Side-chain replacements in a minibinder against an ArsR/SmtB family regulator

The starting design is a 72-residue minibinder whose two helices, joined by a loop, lie against a largely helical metalloregulator, an ArsR/SmtB family transcription factor from Gammaproteobacteria. All structures and binding outcomes here are computational predictions, and none comes from an experiment.

Target sequence: MMPELESIDSNAPQVEKLLKLLAHRGRLMVLCNLMEGERSAGDLESVAKLSQSALSQHLAKLREEKIVATRRDAQRIYYRLADQRTRTILSCLTQTFANELGAQQPPVDQLSESPAAPHMSKYSA

Starting design: PPSEEEEEEEDAKLAEKLKELKEKFMKIKSDLRSQRGRRVSMDELFDLMEAFVQFALTGFEVLIRARRKAAQ

Folding the sequences together gives this model.
Amino acid sequence: MMPELESIDSNAPQVEKLLKLLAHRGRLMVLCNLMEGERSAGDLESVAKLSQSALSQHLAKLREEKIVATRRDAQRIYYRLADQRTRTILSCLTQTFANELGAQQPPVDQLSESPAAPHMSKYSA
Amino acid sequence: PPSEEEEEEEDAKLAEKLKELKEKFMKIKSDLRSQRGRRVSMDELFDLMEAFVQFALTGFEVLIRARRKAAQ
């Protein structure tokens, strides 16, 4: 048996937890918006179609699980996507379903693998 | 600790949930594909993605539960 399968067994709780985090439309919307770049909570509230209380709960859960990270600039808190597995999964899902179904998408560079223009400076997690 | 009957009831609940989630995903996908000429909105895309991930999660839970029971 391949060593990767034994590793999957040891990582099963982490995989299940990540799937639970992604199995919610509101969290998917928040995370996909963070793939475009760093956002404040106010920005996310306006685009994610979530109440302020629901958004706050989702962001707290995502931060606790280190899926997102924050930085403070004066009195604002900005969120960024901090988990590469999540980036990979979301890119695969949006690319697979949006392209095959003709969904209305953000500009191509949001789904692009443009390594020459990384979005942001590095943030602590 | 749960009895053997309680474990079997939980397994049946998960199997039924998995079947329901598969049907939900396939219905959403089929409905979207049948709408010729109309672009799928981002809201509809997120609904489809959510349904897929919910199905995948429940399938993973069934797998992990089966592996845990085999290890007992």

The binder's second helix makes most of the contacts. Its early turns meet the target's R25 and a nonpolar surface formed by L28, M29, L93, F97 and L101, while its later turns follow the target helix running from D9 to L22. Each trial makes replacements in the running best, which at first is the starting design.

Trial 1 is E50->V/L57->F. The binder's E50 rests against the target's H24 and R25 and hydrogen-bonds to the R25 backbone, while L57 lies on the target's L19 and K20. After these replacements, the binder is predicted to hold on to the target far more loosely than the running best does. V50 touches the target's R25 and L28, and F57 adds A23. Valine's side chain cannot make the hydrogen bond, a plausible cost, though the larger ring may also contribute.

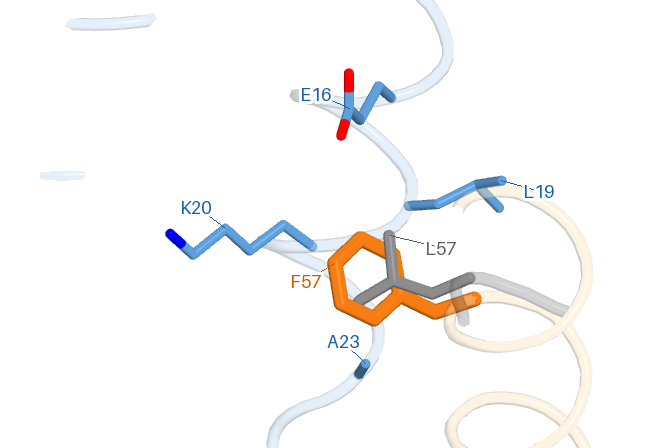
L57->F beside the target's E16, L19, K20 and A23, with the old side chain gray, the new one orange and target residues blue. In every panel, a dashed line is a polar contact in that particular model; a bond that most other predictions lack is treated as absent in the text.

Trial 2 is F60->Y/R67->E. The binder's F60 covers the target's A12, V15, E16 and L19, and R67 forms a salt bridge with the target's D9. Once the pair is introduced, the design becomes a much weaker binder in the model. It cannot be placed reliably on the target. Repulsion between the new glutamate and D9 is a possible cause, but cannot be separated from the tyrosine's effect.

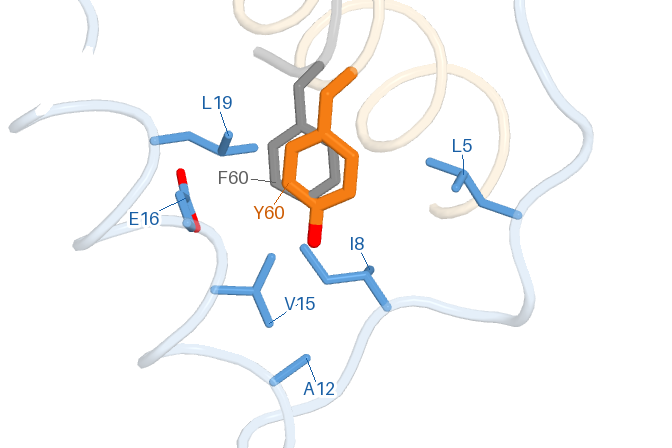
F60->Y with the target's L5, I8, A12, V15, E16 and L19.

Trial 3 is M42->G/F46->M. The binder's M42 has no steady partner, and F46 sits on the target's L28, M29 and C32. After this change, the prediction is that the binder likely binds as before. M46 keeps those contacts and reaches the target's Y123, which G42 grazes along with M29. A flexible nonpolar chain seems able to stand in for the ring, but without a gain the running best stays.

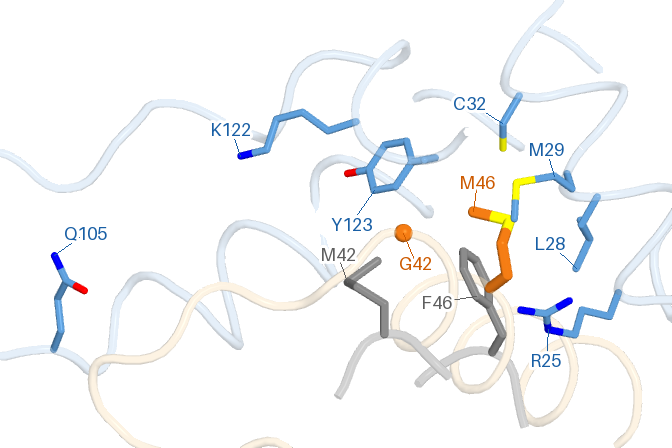
F46->M/M42->G with the target's R25, L28, M29, C32 and Y123.

Trial 4 is V40->I/F60->L. The binder's loop residue V40 touches the target's L101, and F60 spans the patch from A12 to L19. The modelled binder now holds on more loosely than the running best does. I40 keeps its partner, but L60 reaches only the target's V15 and E16, and the binder's L45 leaves the target's F97. Thinner packing across both areas may explain the decline.

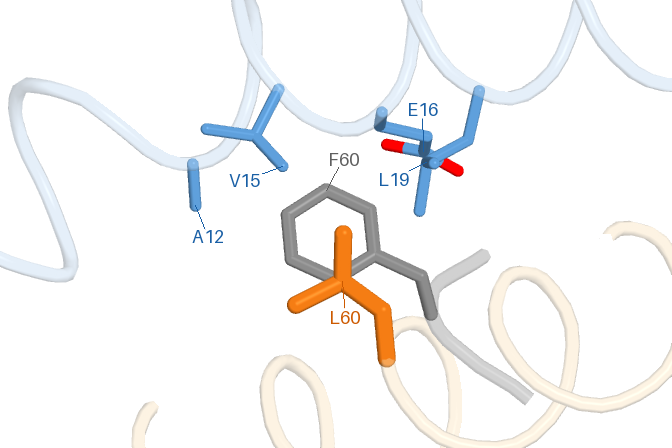
F60->L with the target's A12, V15, E16 and L19.

Trial 5 is F52->E/F60->P. The binder's F52 lies against the target's L93 and F97, and F60 against the helix bearing V15. Once both are replaced, the design is expected to be a far weaker binder. No dependable binding geometry emerges. Glutamate brings charge to a greasy surface and proline disrupts helical hydrogen bonding, so either could be responsible.

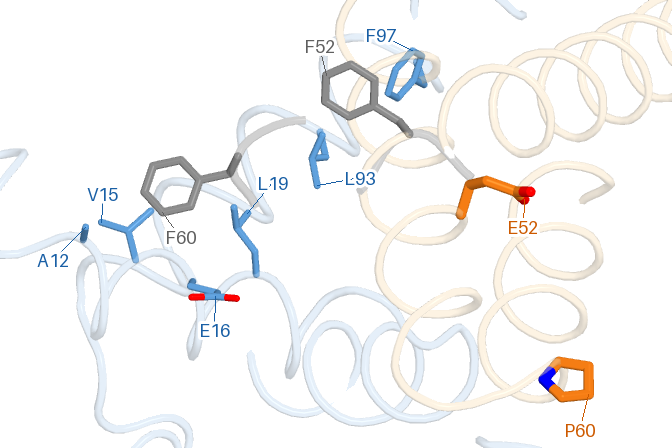
F60->P/F52->E, overlaid on the earlier design's pose, with the target's A12, V15, E16, L19, L93 and F97.

Trial 6 is F60->Y/R67->H, replacing the ring on the target's A12, V15, E16 and L19 and the arginine paired with its D9. By the computation, the binder likely binds more loosely. Y60 loses the target's E16, H67 meets its L5, and the binder's R68 takes over the salt bridge to D9. With that bridge restored, the contacts offer no clear explanation.

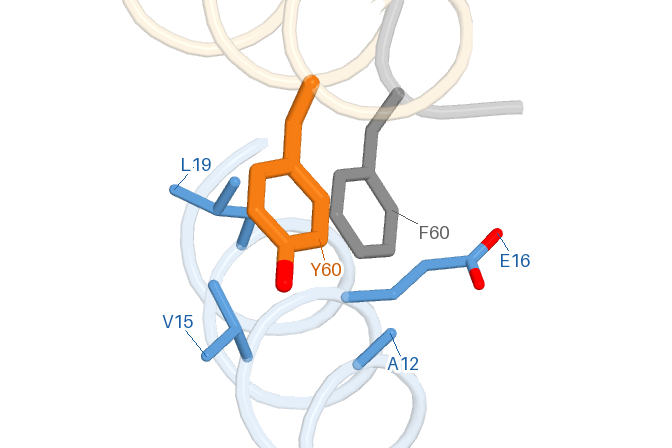
F60->Y with the target's A12, V15, E16 and L19.

Trial 7 is R33->N/F46->D. The binder's R33 only brushes the target's E100 and L101, whereas F46 nestles against L28, M29 and C32. After these replacements, the predicted hold is much looser than that of the running best. The model finds no trustworthy placement. A short, charged aspartate probably suits this nonpolar site poorly, although the loss of arginine may matter too.

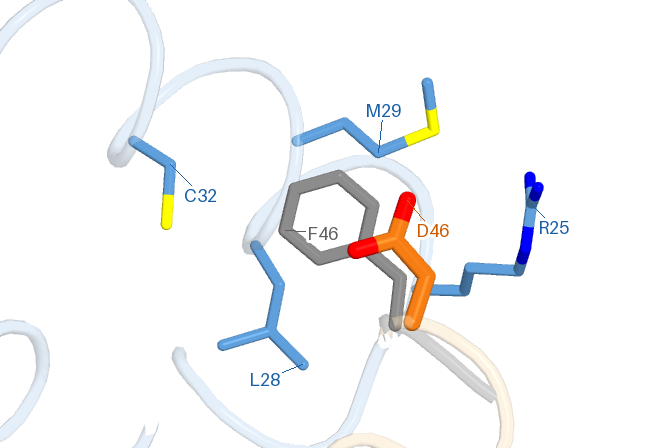
F46->D, overlaid on the earlier design's pose, with the target's R25, L28, M29 and C32.

Trial 8 is L57->V/R67->T. The binder's L57 contacts the target's L19 and K20, and R67 pairs with D9. Once these are introduced, the design becomes a weaker binder in the prediction. V57 keeps its partners and the binder's I64 gains the target's E16, but T67 hardly reaches D9. Nothing replaces the salt bridge, and both new residues branch close to the backbone, which may destabilize the helix.

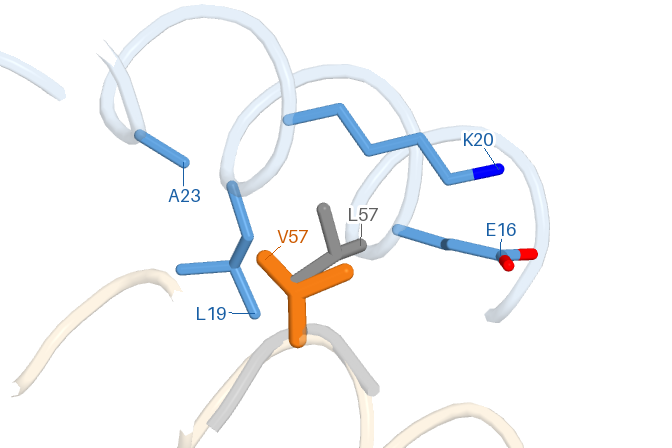
L57->V with the target's E16, L19, K20 and A23.

Trial 9 is L45->A/F60->I. The binder's L45 leans on the target's F97, and F60 occupies the patch around V15. After this change, the modelled binder likely binds as before. A45 meets the target's E100 and L101, and I60 touches only V15 and E16. The binder's V53 gains the target's L93, while M49 loses L28. Repacking may offset the smaller side chains, so reduced coverage at position 60 need not always cost. The running best is unchanged.

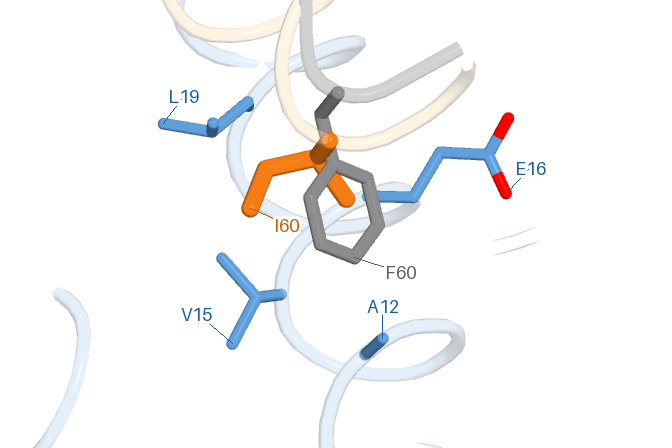
F60->I with the target's A12, V15, E16 and L19.

Trial 10 is F60->T/R67->K, again replacing the ring over the target's A12 to L19 and the partner of its D9. The binder is computed to hold on more loosely than the running best does. K67 preserves the salt bridge, but T60 touches only the target's E16, which the binder's I64 also reaches. Leaving the nonpolar part of the patch uncovered is the likelier cost.

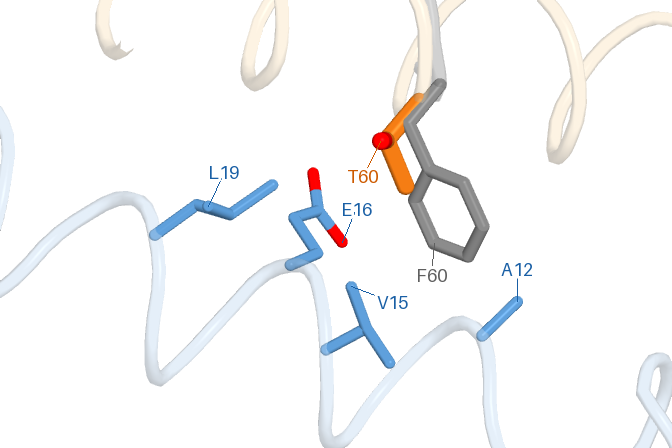
F60->T with the target's A12, V15, E16 and L19.

Trial 11 is R39->H/F60->Y. The binder's loop residue R39 makes no lasting contact, while F60 has its usual seat around the target's V15. Once the pair is introduced, the design is predicted to be a much weaker binder. Yet H39 is equally unengaged, and Y60 retains all of phenylalanine's partners. The contacts do not account for this result.

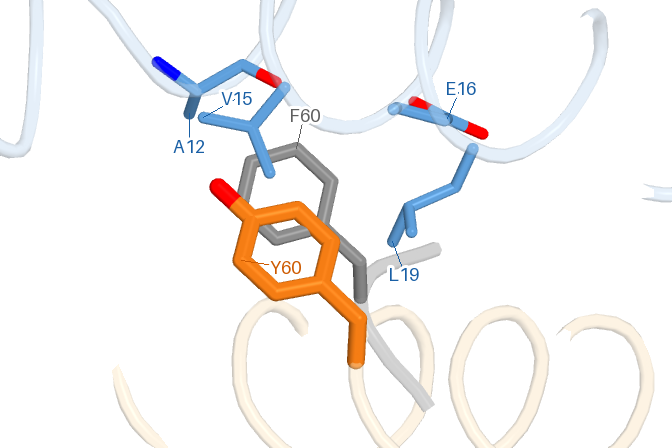
F60->Y with the target's A12, V15, E16 and L19.

Trial 12 is R33->T/F60->A. The binder's R33 skims the target's E100 and L101, and F60 lies across A12, V15, E16 and L19. After these replacements, the model suggests that the binder likely binds far more loosely. Its position on the target becomes uncertain. Alanine presumably leaves most of the ring's space empty, though R33 may also matter more than its light contact implies.

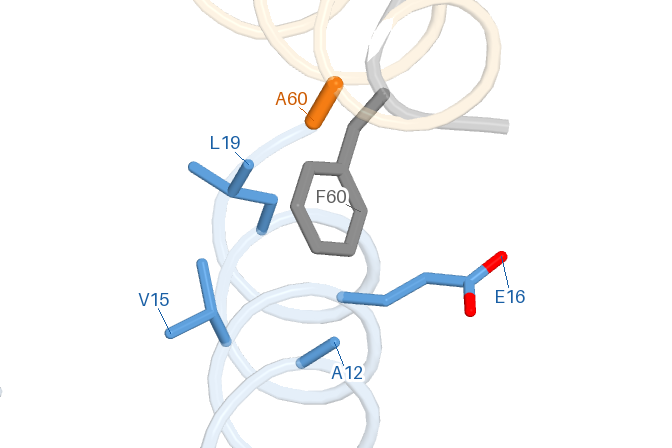
F60->A with the target's A12, V15, E16 and L19.

Trial 13 is L45->Y/R67->L. The binder's L45 touches the target's F97, and R67 bridges to D9. After this change, the binder is predicted to hold on more tightly than the running best does. Y45 reaches the target's F97, L101 and Y123, and L67 settles on L5 and I8. The binder's R68 picks up the bridge to D9, and V53 gains the target's L93. The pair seems to add nonpolar contact without sacrificing the charge pairing, though neither replacement can be credited alone. Both are carried forward in the new running best.

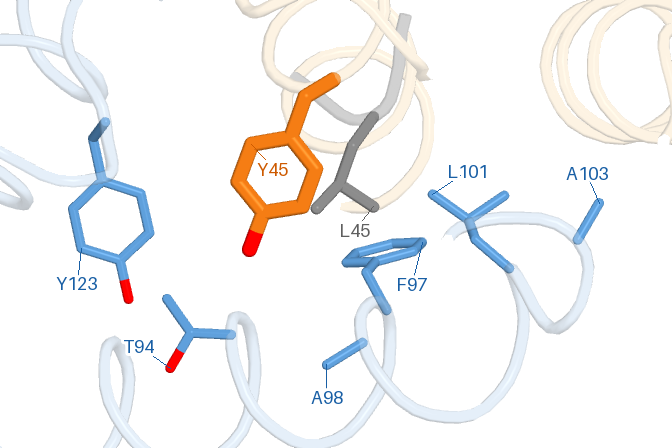
L45->Y with the target's T94, F97, A98, L101, A103 and Y123.

Trial 14 is V53->A/F60->L. The binder's V53 now fits against the target's L22, A23 and L93, while F60 still covers A12 to L19. Once these are introduced, the design becomes a far weaker binder in the model. No convincing complex is found. Shrinking both side chains may remove too much packing along the helix.

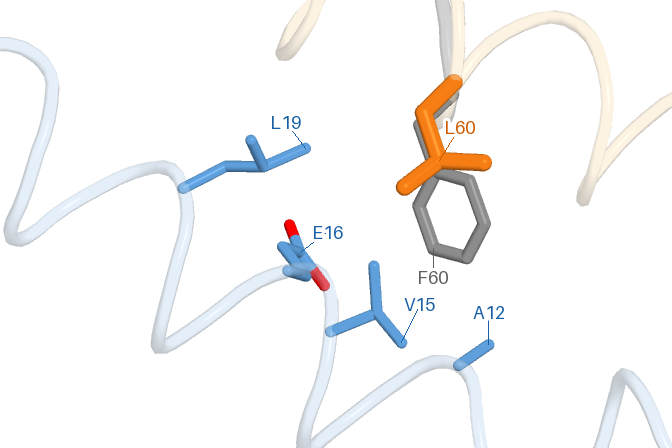
F60->L with the target's A12, V15, E16 and L19.

Trial 15 is D43->Y/L48->F. The binder's D43 forms a salt bridge with the target's R25, and L48 rests on F97 and L101. By the prediction, the binder likely binds more loosely. Y43 finds no steady partner, although the binder's E50 now pairs with R25. F48 adds the target's E100, but the binder's F25, V40 and M42 lose the target's F97, L101 and Y123, respectively. The bulkier ring may be pushing its neighbors away.

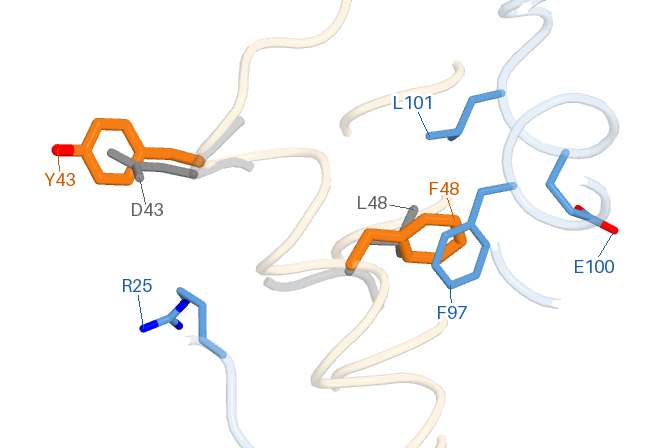
L48->F/D43->Y with the target's R25, F97, E100 and L101.

Trial 16 is D47->E/E61->Q. The binder's D47 pairs with the target's R25, while E61 sits against the like charge of the target's E16. After these replacements, the binder is expected to hold on more tightly than the running best does. Q61 hydrogen-bonds to E16, whereas E47 scarcely meets R25 and the binder's V40 leaves the target's L101. Trading repulsion for a hydrogen bond is the likeliest benefit, though it is not tested alone. Both replacements join the running best.

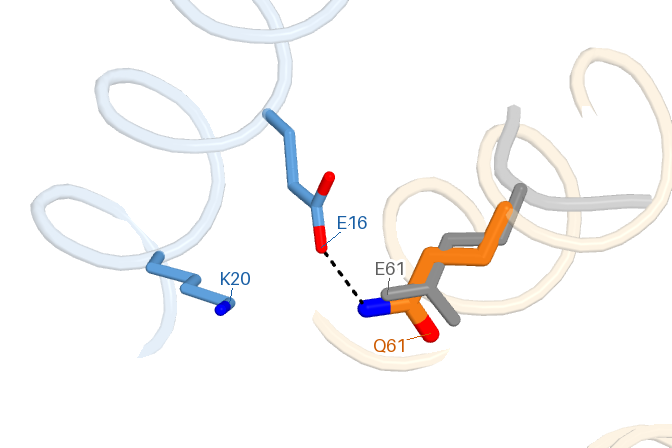
E61->Q with the target's E16 and K20.

Trial 17 is E50->Q/F60->Y. The binder's E50 touches the target's H24 and hydrogen-bonds to the R25 backbone, and F60 lies on A12, V15, E16 and L19. Once the pair is introduced, the modelled design is neither a tighter nor a weaker binder. Q50 keeps the contacts and hydrogen bond, Y60 loses the target's E16, and the binder's D43 gains a salt bridge to R25. This suggests that hydrogen bonding matters more than charge at position 50, and that tyrosine at 60 is tolerable in some settings. Neither replacement is kept.

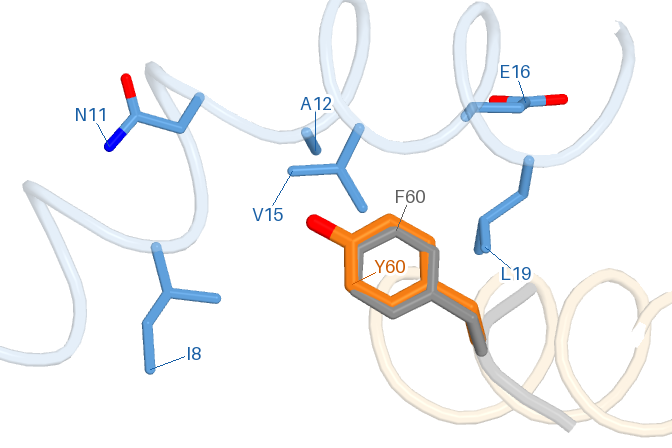
F60->Y with the target's I8, N11, A12, V15, E16 and L19.

Trial 18 is Q61->Y/I64->Y. The binder's Q61 hydrogen-bonds to the target's E16, and I64 touches A12. After this change, the computation indicates that the binder likely binds far more loosely. Y61 keeps the hydrogen bond, Y64 adds the target's I8 and a hydrogen bond to D9, and the binder's A71 reaches the target's L5. These richer contacts leave the decline unexplained.

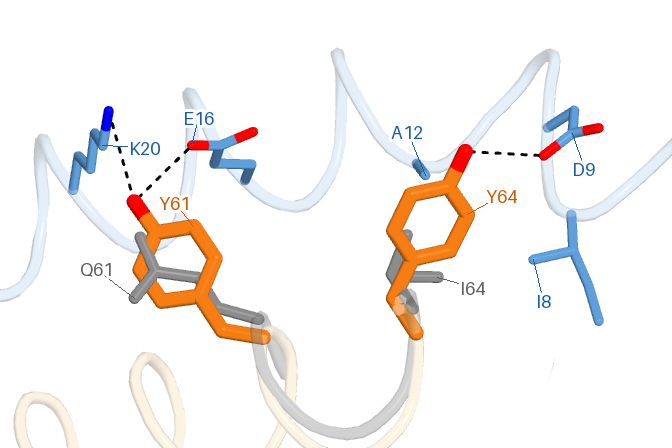
I64->Y/Q61->Y with the target's I8, D9, A12, E16 and K20.

The best design overall comes from trial 16 and carries L45->Y/D47->E/E61->Q/R67->L. It is predicted to bind far more tightly than the starting design, with a confidently modelled interface.

Final design: PPSEEEEEEEDAKLAEKLKELKEKFMKIKSDLRSQRGRRVSMDEYFELMEAFVQFALTGFQVLIRALRKAAQ

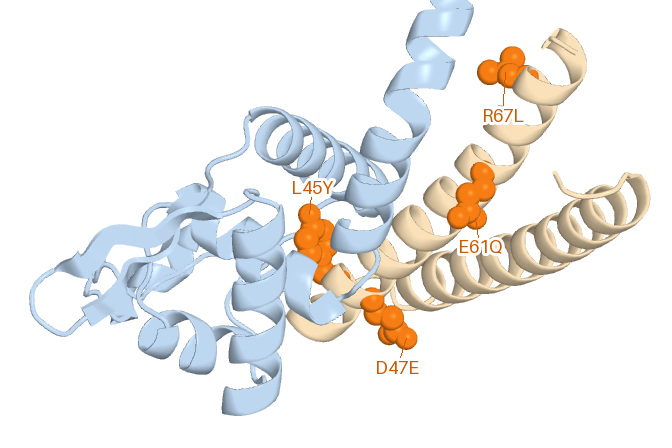
The final complex, with the target pale blue, the binder pale orange and side chains that differ from the start as orange spheres.

Against this target, the predictions favor a continuous nonpolar face on the binder's second helix. Y45, F46, L48, M49, F52 and V53 cover the target's surface around L28, L93 and F97, while L57, F60, I64 and L67 continue from its L19 toward L5. Position 46 appears to accept methionine as well as phenylalanine. Position 60 is most dependable as phenylalanine, with isoleucine and tyrosine each breaking even in one pairing.

Along the edges, the predictions favor a hydrogen-bonding side chain at binder position 50 for the target's R25 backbone, neutral glutamine at 61 beside its E16, and a positive partner for its D9, which R68 can supply. Because replacements come in pairs, the cautions are inferences: avoid acidic residues at 46, 52 and 67, small residues at 53 and 60, proline within the helix, and the assumption that more bulk at 48, 57, 61 or 64 will improve predicted binding.